# A nanobody against inosine-5'-monophosphate dehydrogenase

The target, from Euryarchaeota inosine-5'-monophosphate dehydrogenase, had this sequence: MIKKLHAQDIMIQEVYVTSPDDLVAAAKLKMMRCNVGGLPVVDESELVGIITHRDILLAGGEALGLKVGDLMSKDPEVAEKSTPIMNITRIMAEKGYQRIPVVDNGNLVGLVTQSSLIRALAGLDD

The starting binder was a 113-residue nanobody: EVQLVESGGGVVQPGGSLRLSCVASRIDFSKHSMAWYRQTPGNQRDWLATIRTSGRAWYADSVKGRFTVSRDNAKNTVYLQMNSLRPEDTALYYCRDRVSGYWGQGTLVTVSS

Backbone model:
């Protein structure tokens, strides 16, 4: 049962995002307000990067005036809707990632988090 | 099924320039973001640049200001203009279709005196 689950079966579909043209300060505020540690970066629906609170912290206070596109990770690891959750779990464990964007032809359609995986493995549907 | 063919690699002296090409087939190229990577022996492939369908581009810090990615949709081709080349730029260079995830076979760039 669990071995047959795919990204689309467990992903968060209402994903908080930011734009490469937003200020880093605005992205930081959104992370705080939405209680998320990172935001996928979307340009005209295409996933183009990811920015995390750790990225902002490591860059220092002067980074707040930069554009998100200047600070974001520009080659993020992604999953497809059909990617088996076991592949995603391995990527997270090996690379230390807490979140993997899910794409459909390059467009952001969801997000898998460690919490998403833990809930699925524990059989928690609600 | 997707076919990506890189060319333009060769031997060049430090400070020199090369222009790499990647011709794509069996895709609707005008709707695909494309990327360039490079790989040295024993290491993972390093991302260098991405170019969107609009022509907007992003670069790794290590090549920003020296490399320029561009595309010609009429020729189904993405380019990497490499200027001010250094010995550490020696690598096998790959293009990648970001929609399909398919890789080319690579073209070798050697920067040495």

The site combined acidic target residues (D21, D43, E46, D75) with a largely nonpolar patch (P20, V48, M72) beside K74. The binder met it with its three variable loops, CDR1 to CDR3, and with framework residues Y37 and W47. Numbering is sequential along each chain, not an antibody scheme.

All structures and outcomes here are a model's predictions, plausible but untested by experiment. Each variant was made from, and compared with, the best design so far, called the reference.

## 1. R56->Y/R98->M

With R56->Y/R98->M, the binder was predicted to bind far worse. In the reference, CDR2's R56 lay against target P20 and formed salt bridges with D21 and D43, while CDR3's R98 paired with target E46. Neutral replacements cannot form those bridges, a plausible reason why the model found no reliable placement.

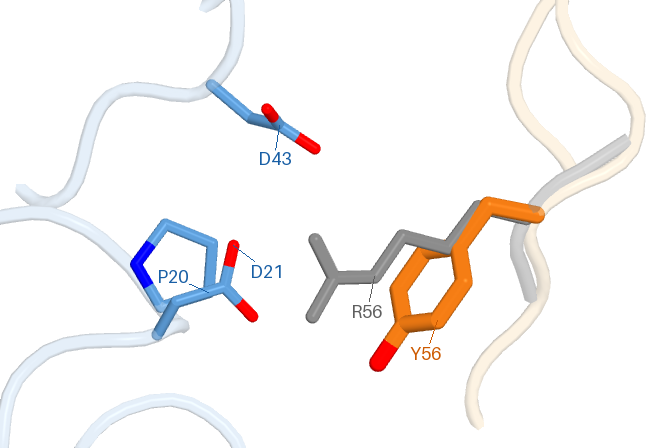
R56->Y overlaid on the reference pose near target P20, D21 and D43, with the old side chain gray, the new one orange and target residues blue. Only one of the repeated predictions is pictured each time, with dashes for its possible hydrogen bonds; the discussion ignores those that don't recur across predictions.

## 2. S33->T/W58->I/Y59->Q/V99->I

The S33->T/W58->I/Y59->Q/V99->I variant was badly impaired in predicted binding. Binder S33 (CDR1) had hydrogen-bonded to target E46, Y59 (CDR2) had grazed target K74, and V99 (CDR3) had rested on target N105. Binder W58 (CDR2) had covered target P20, V48, M72 and K74, too broad a surface for isoleucine. With four substitutions and an uncertain pose, however, blame could not be assigned.

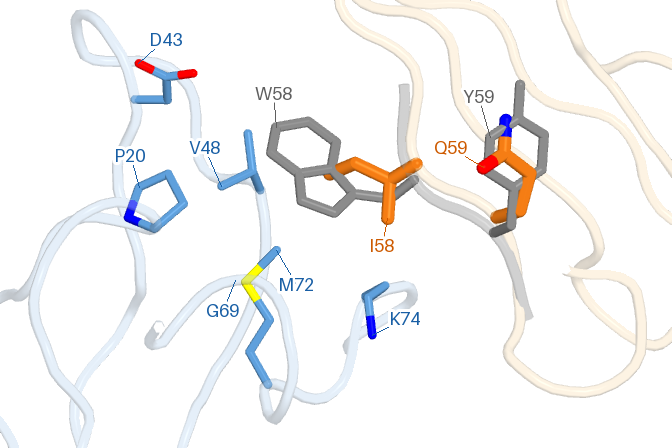
W58->I/Y59->Q overlaid on the reference pose near target P20, V48, M72 and K74.

## 3. S33->Y/R52->K/W58->H/V99->I

After S33->Y/R52->K/W58->H/V99->I, modelled binding deteriorated sharply, and no dependable pose emerged. CDR2's R52 had formed salt bridges with target D43 and E46, and lysine retained its charge. Histidine offered less nonpolar surface than binder W58, while tyrosine added considerable bulk at binder position 33. Either might have contributed.

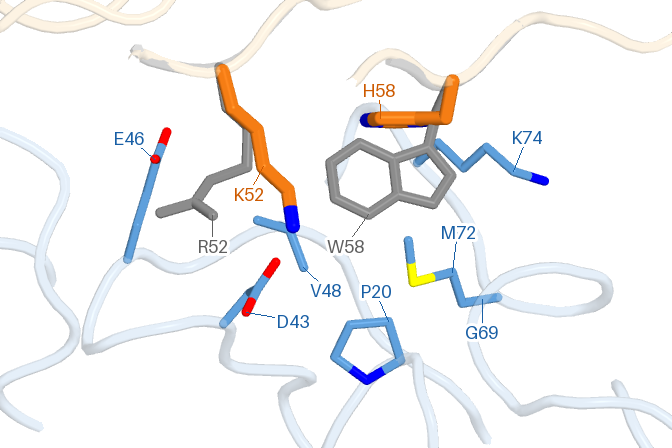
W58->H/R52->K overlaid on the reference pose near target D43, E46, V48 and M72.

## 4. W58->Y/R98->K

W58->Y/R98->K made the binder's expected binding far inferior to the reference's. Both substitutions were conservative, yet the model could not place the variant convincingly. Tyrosine may have covered the target's nonpolar patch less fully, or lysine may have missed the salt bridge to target E46.

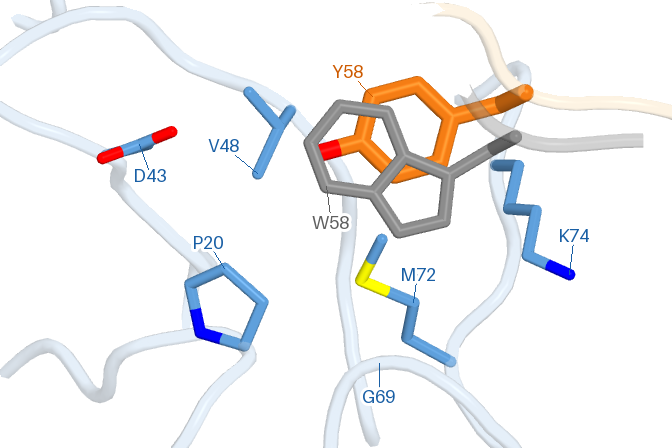
W58->Y with target P20, V48, M72 and K74.

## 5. R52->K/G101->R

For R52->K/G101->R, the predicted verdict was an improved binder. Binder K52 kept the salt bridge to target D43, although both it and binder R98 lost their bridges to target E46. In CDR3, R101 reached target E80, where glycine had made no lasting contact. That new charge pair may have outweighed the losses, but it was not tested alone. This variant became the reference.

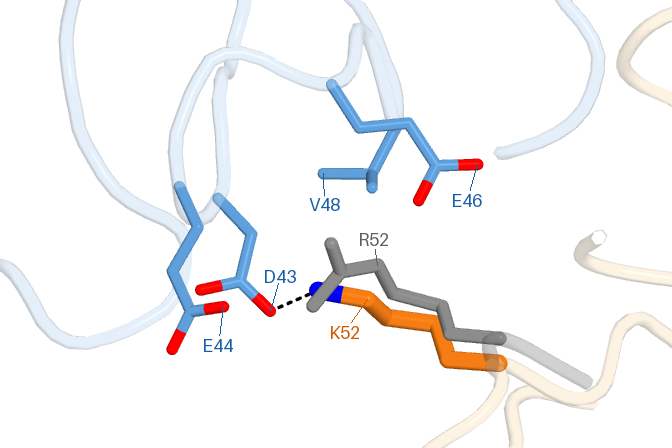
R52->K with target D43, E44 and E46.

## 6. R98->I

What R98->I did was greatly reduce predicted binding. Binder R98 had been hydrogen-bonding to the backbone of target L47, which an isoleucine side chain cannot do. No trustworthy pose remained, suggesting that this position needed a polar or positive group near the acidic surface.

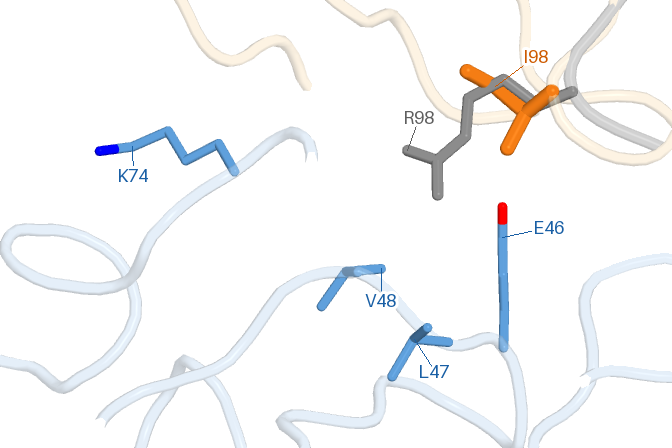
R98->I overlaid on the reference pose near target E46 and L47.

## 7. S33->Y/V99->Q

As for S33->Y/V99->Q, the binder ended up with far weaker computed binding and no settled placement. Tyrosine may have been too large to preserve binder S33's hydrogen bond to target E46. Glutamine also replaced the compact, nonpolar side chain that had rested on target N105, so the cause stayed ambiguous.

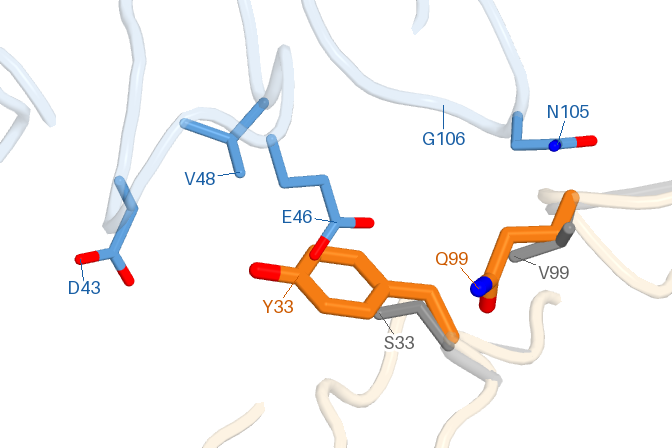
S33->Y/V99->Q overlaid on the reference pose near target E46 and N105.

## 8. T50->W

The T50->W variant showed improved binding in the model. CDR2's T50 had made no persistent contact, whereas tryptophan packed against target V48 and hydrogen-bonded to the backbone of target K74. Binder R98 also regained its salt bridge to target E46. The large ring, with its hydrogen-bonding NH, probably filled unused space. This became the reference.

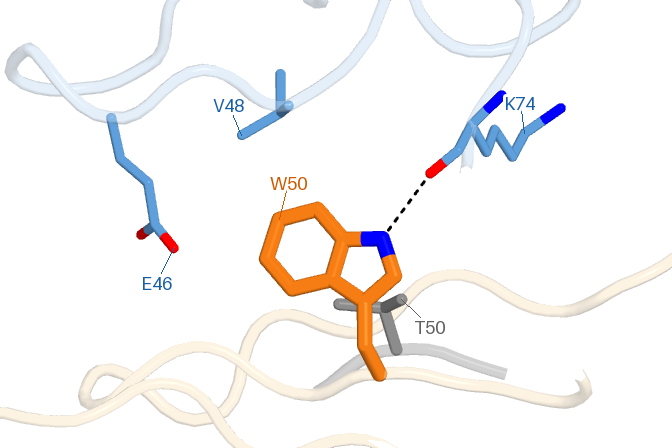
T50->W with target E46, V48 and K74.

## 9. W58->F/R98->K

After W58->F/R98->K, predicted binding fell steeply, leaving no reliable pose. The reference had binder W58 on the target's nonpolar patch and binder R98 paired with target E46. As in variant 4, a smaller ring arrived together with lysine, so their effects could not be separated.

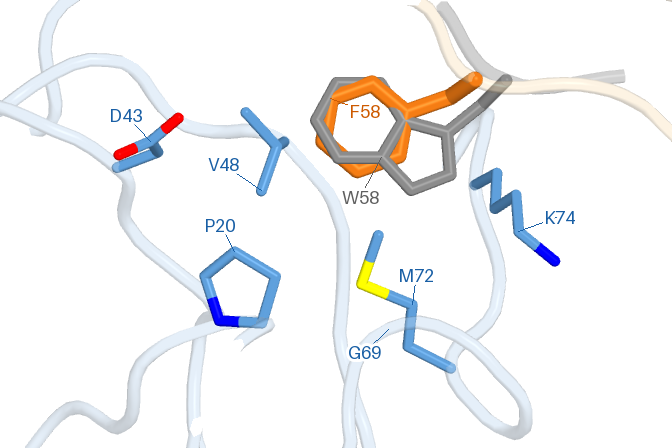
W58->F with target P20, V48, M72 and K74.

## 10. W50->T/K52->Y/T53->L/A57->I

W50->T/K52->Y/T53->L/A57->I made the binder superior to the reference in predicted binding. Restoring binder T50 gave up the tryptophan's contacts, and Y52 traded salt bridges with target D43 and E44 for packing on E46 and V48. Binder L53, unlike the threonine before it, engaged target E46 through packing and a backbone hydrogen bond. Position 57 of the binder still made no steady contact.

Elsewhere, binder S54 gained a hydrogen bond to target D43, and binder W58 one to the backbone of target G69. Binder R56 and R101 lost their bridges to target D43 and E80, respectively. A closer CDR2 fit may have compensated, and all four substitutions entered the reference.

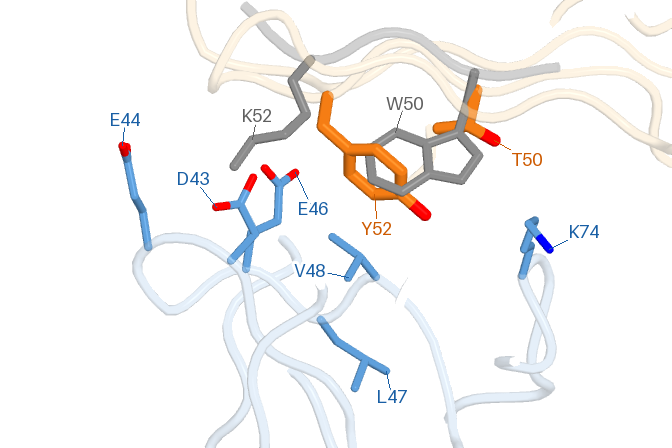
K52->Y/W50->T with target D43, E46, V48 and K74.

## 11. Y59->F/R98->K

For Y59->F/R98->K, the model's verdict was a better binder. Binder F59, like tyrosine, only brushed target K74. Binder R98 had by now only skimmed target L47, whereas K98 formed a salt bridge with target D75, and binder R101 recovered its bridge to target E80. These pairs plausibly explained the gain, and the variant became the reference.

Lysine was therefore acceptable here. That cast suspicion on replacing binder W58 in variants 4 and 9, although their surrounding residues differed.

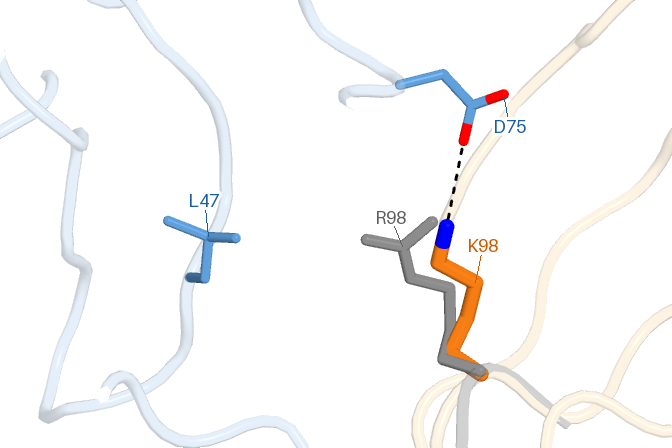
R98->K with target L47 and D75.

## 12. Y52->R

Y52->R greatly reduced expected binding. The arginine formed salt bridges with target D43 and E46, and binder R56 regained its bridge to D43. However, packing on target V48 at this position disappeared, as did binder L53's contacts with target E46 and S54's hydrogen bond to target D43. Extra charge pairs apparently could not replace the loop's fit.

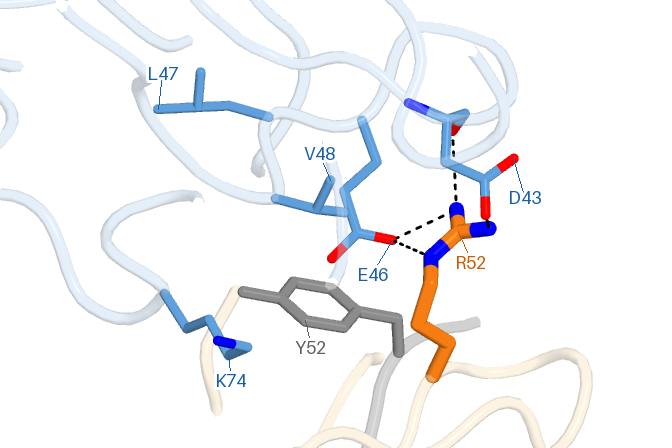
Y52->R with target D43, E46 and V48.

## 13. Y52->P/R101->E

With Y52->P/R101->E, the binder was predicted to bind much worse, and its placement was uncertain. Proline removed the ring lying on target E46 and V48 and may have distorted CDR2. Glutamate put a negative charge where binder R101 had paired with target E80. Either could have been costly.

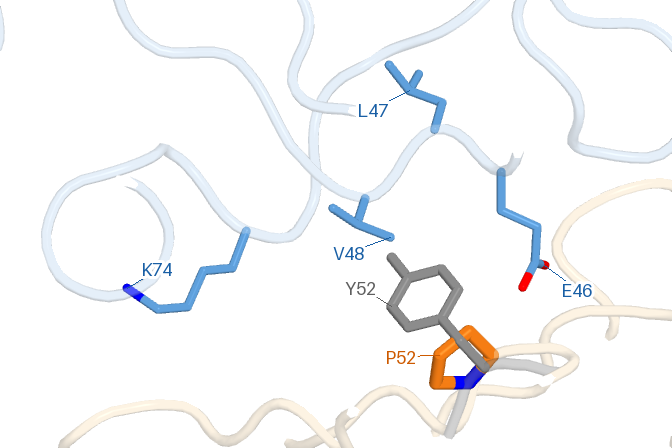
Y52->P overlaid on the reference pose near target E46 and V48.

## 14. R56->K/F59->M

The R56->K/F59->M variant was severely impaired in modelled binding. Binder K56 left target P20 and D21 to pair with D43 and E44, while binder M59 still only grazed target K74. Binder L53 shifted its packing from target E46 to N105, S54 switched from target D43 to E46, and S33 lost its hydrogen bond to target E46. Keeping the charge had apparently not sufficed to hold CDR2 in place, though methionine may have contributed.

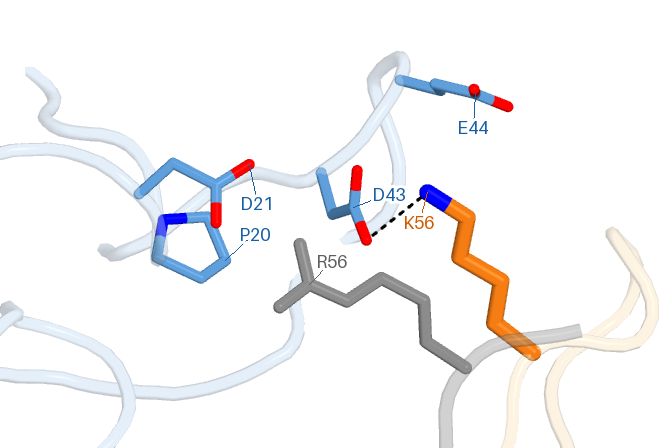
R56->K with target P20, D21, D43 and E44.

## 15. Y52->R/L53->T

After Y52->R/L53->T, computed binding deteriorated greatly, with no convincing pose. Restoring these two starting residues removed binder Y52's ring from target E46 and V48, and L53's side chain from target E46. Arginine alone had been costly in variant 12, so threonine's share was unclear.

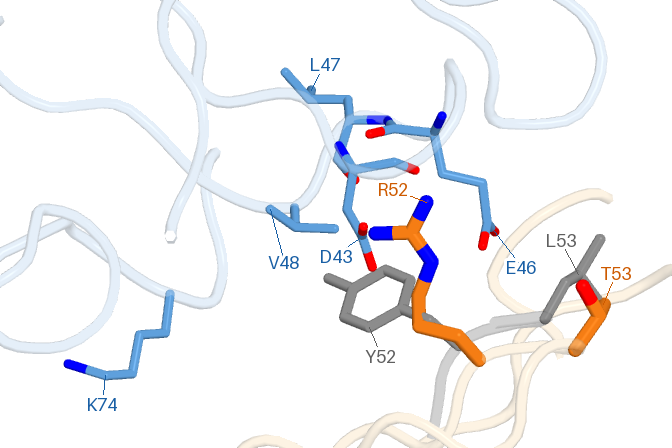
Y52->R/L53->T overlaid on the reference pose near target D43, E46 and V48.

## 16. Y52->T

Y52->T left the binder far inferior to the reference in predicted binding. The short threonine made only glancing contact with target D43, E46 and V48. Binder R56 gained packing and a salt bridge with target D43, but these seemingly could not replace the ring's coverage.

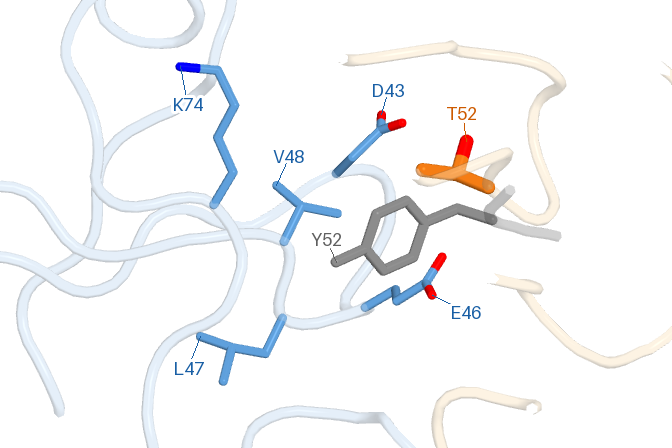
Y52->T with target D43, E46 and V48.

## The design and its lessons

Variant 11 was the best overall, with a confidently modelled interface and far better predicted binding than the start. It carried R52->Y/T53->L/A57->I/Y59->F/R98->K/G101->R.

Its sequence was: EVQLVESGGGVVQPGGSLRLSCVASRIDFSKHSMAWYRQTPGNQRDWLATIYLSGRIWFADSVKGRFTVSRDNAKNTVYLQMNSLRPEDTALYYCRDKVSRYWGQGTLVTVSS

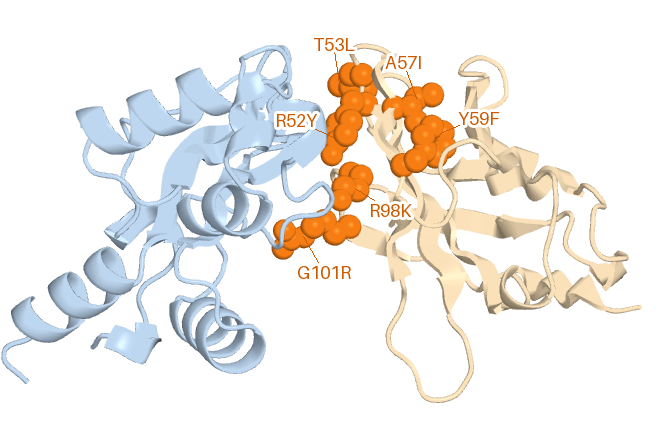
The final complex, with the target pale blue, the binder pale orange and side chains that differ from the start as orange spheres.

The predictions favored broad aromatic side chains over target V48 and its neighbors: binder Y52 against E46 and V48, and binder W58 across P20, V48, M72 and K74. Binder S33, L53 and S54 supplied hydrogen bonds to target E46 and D43. Binder Y37 and W47 held the target's K74 and D75 region, and V99 rested on target N105. Around these, positive charges were favored, with binder R56, K98 and R101 meeting target D21, D75 and E80, respectively.

In the final setting, the predictions argued against arginine or a small residue at binder position 52, and earlier against isoleucine at 98. Replacing binder W58, R56, S33 or V99, or reversing the charge at 101, also looked risky, though these were only tried in combinations. Even on this acidic target, added salt bridges were not favored when they came at the cost of close packing.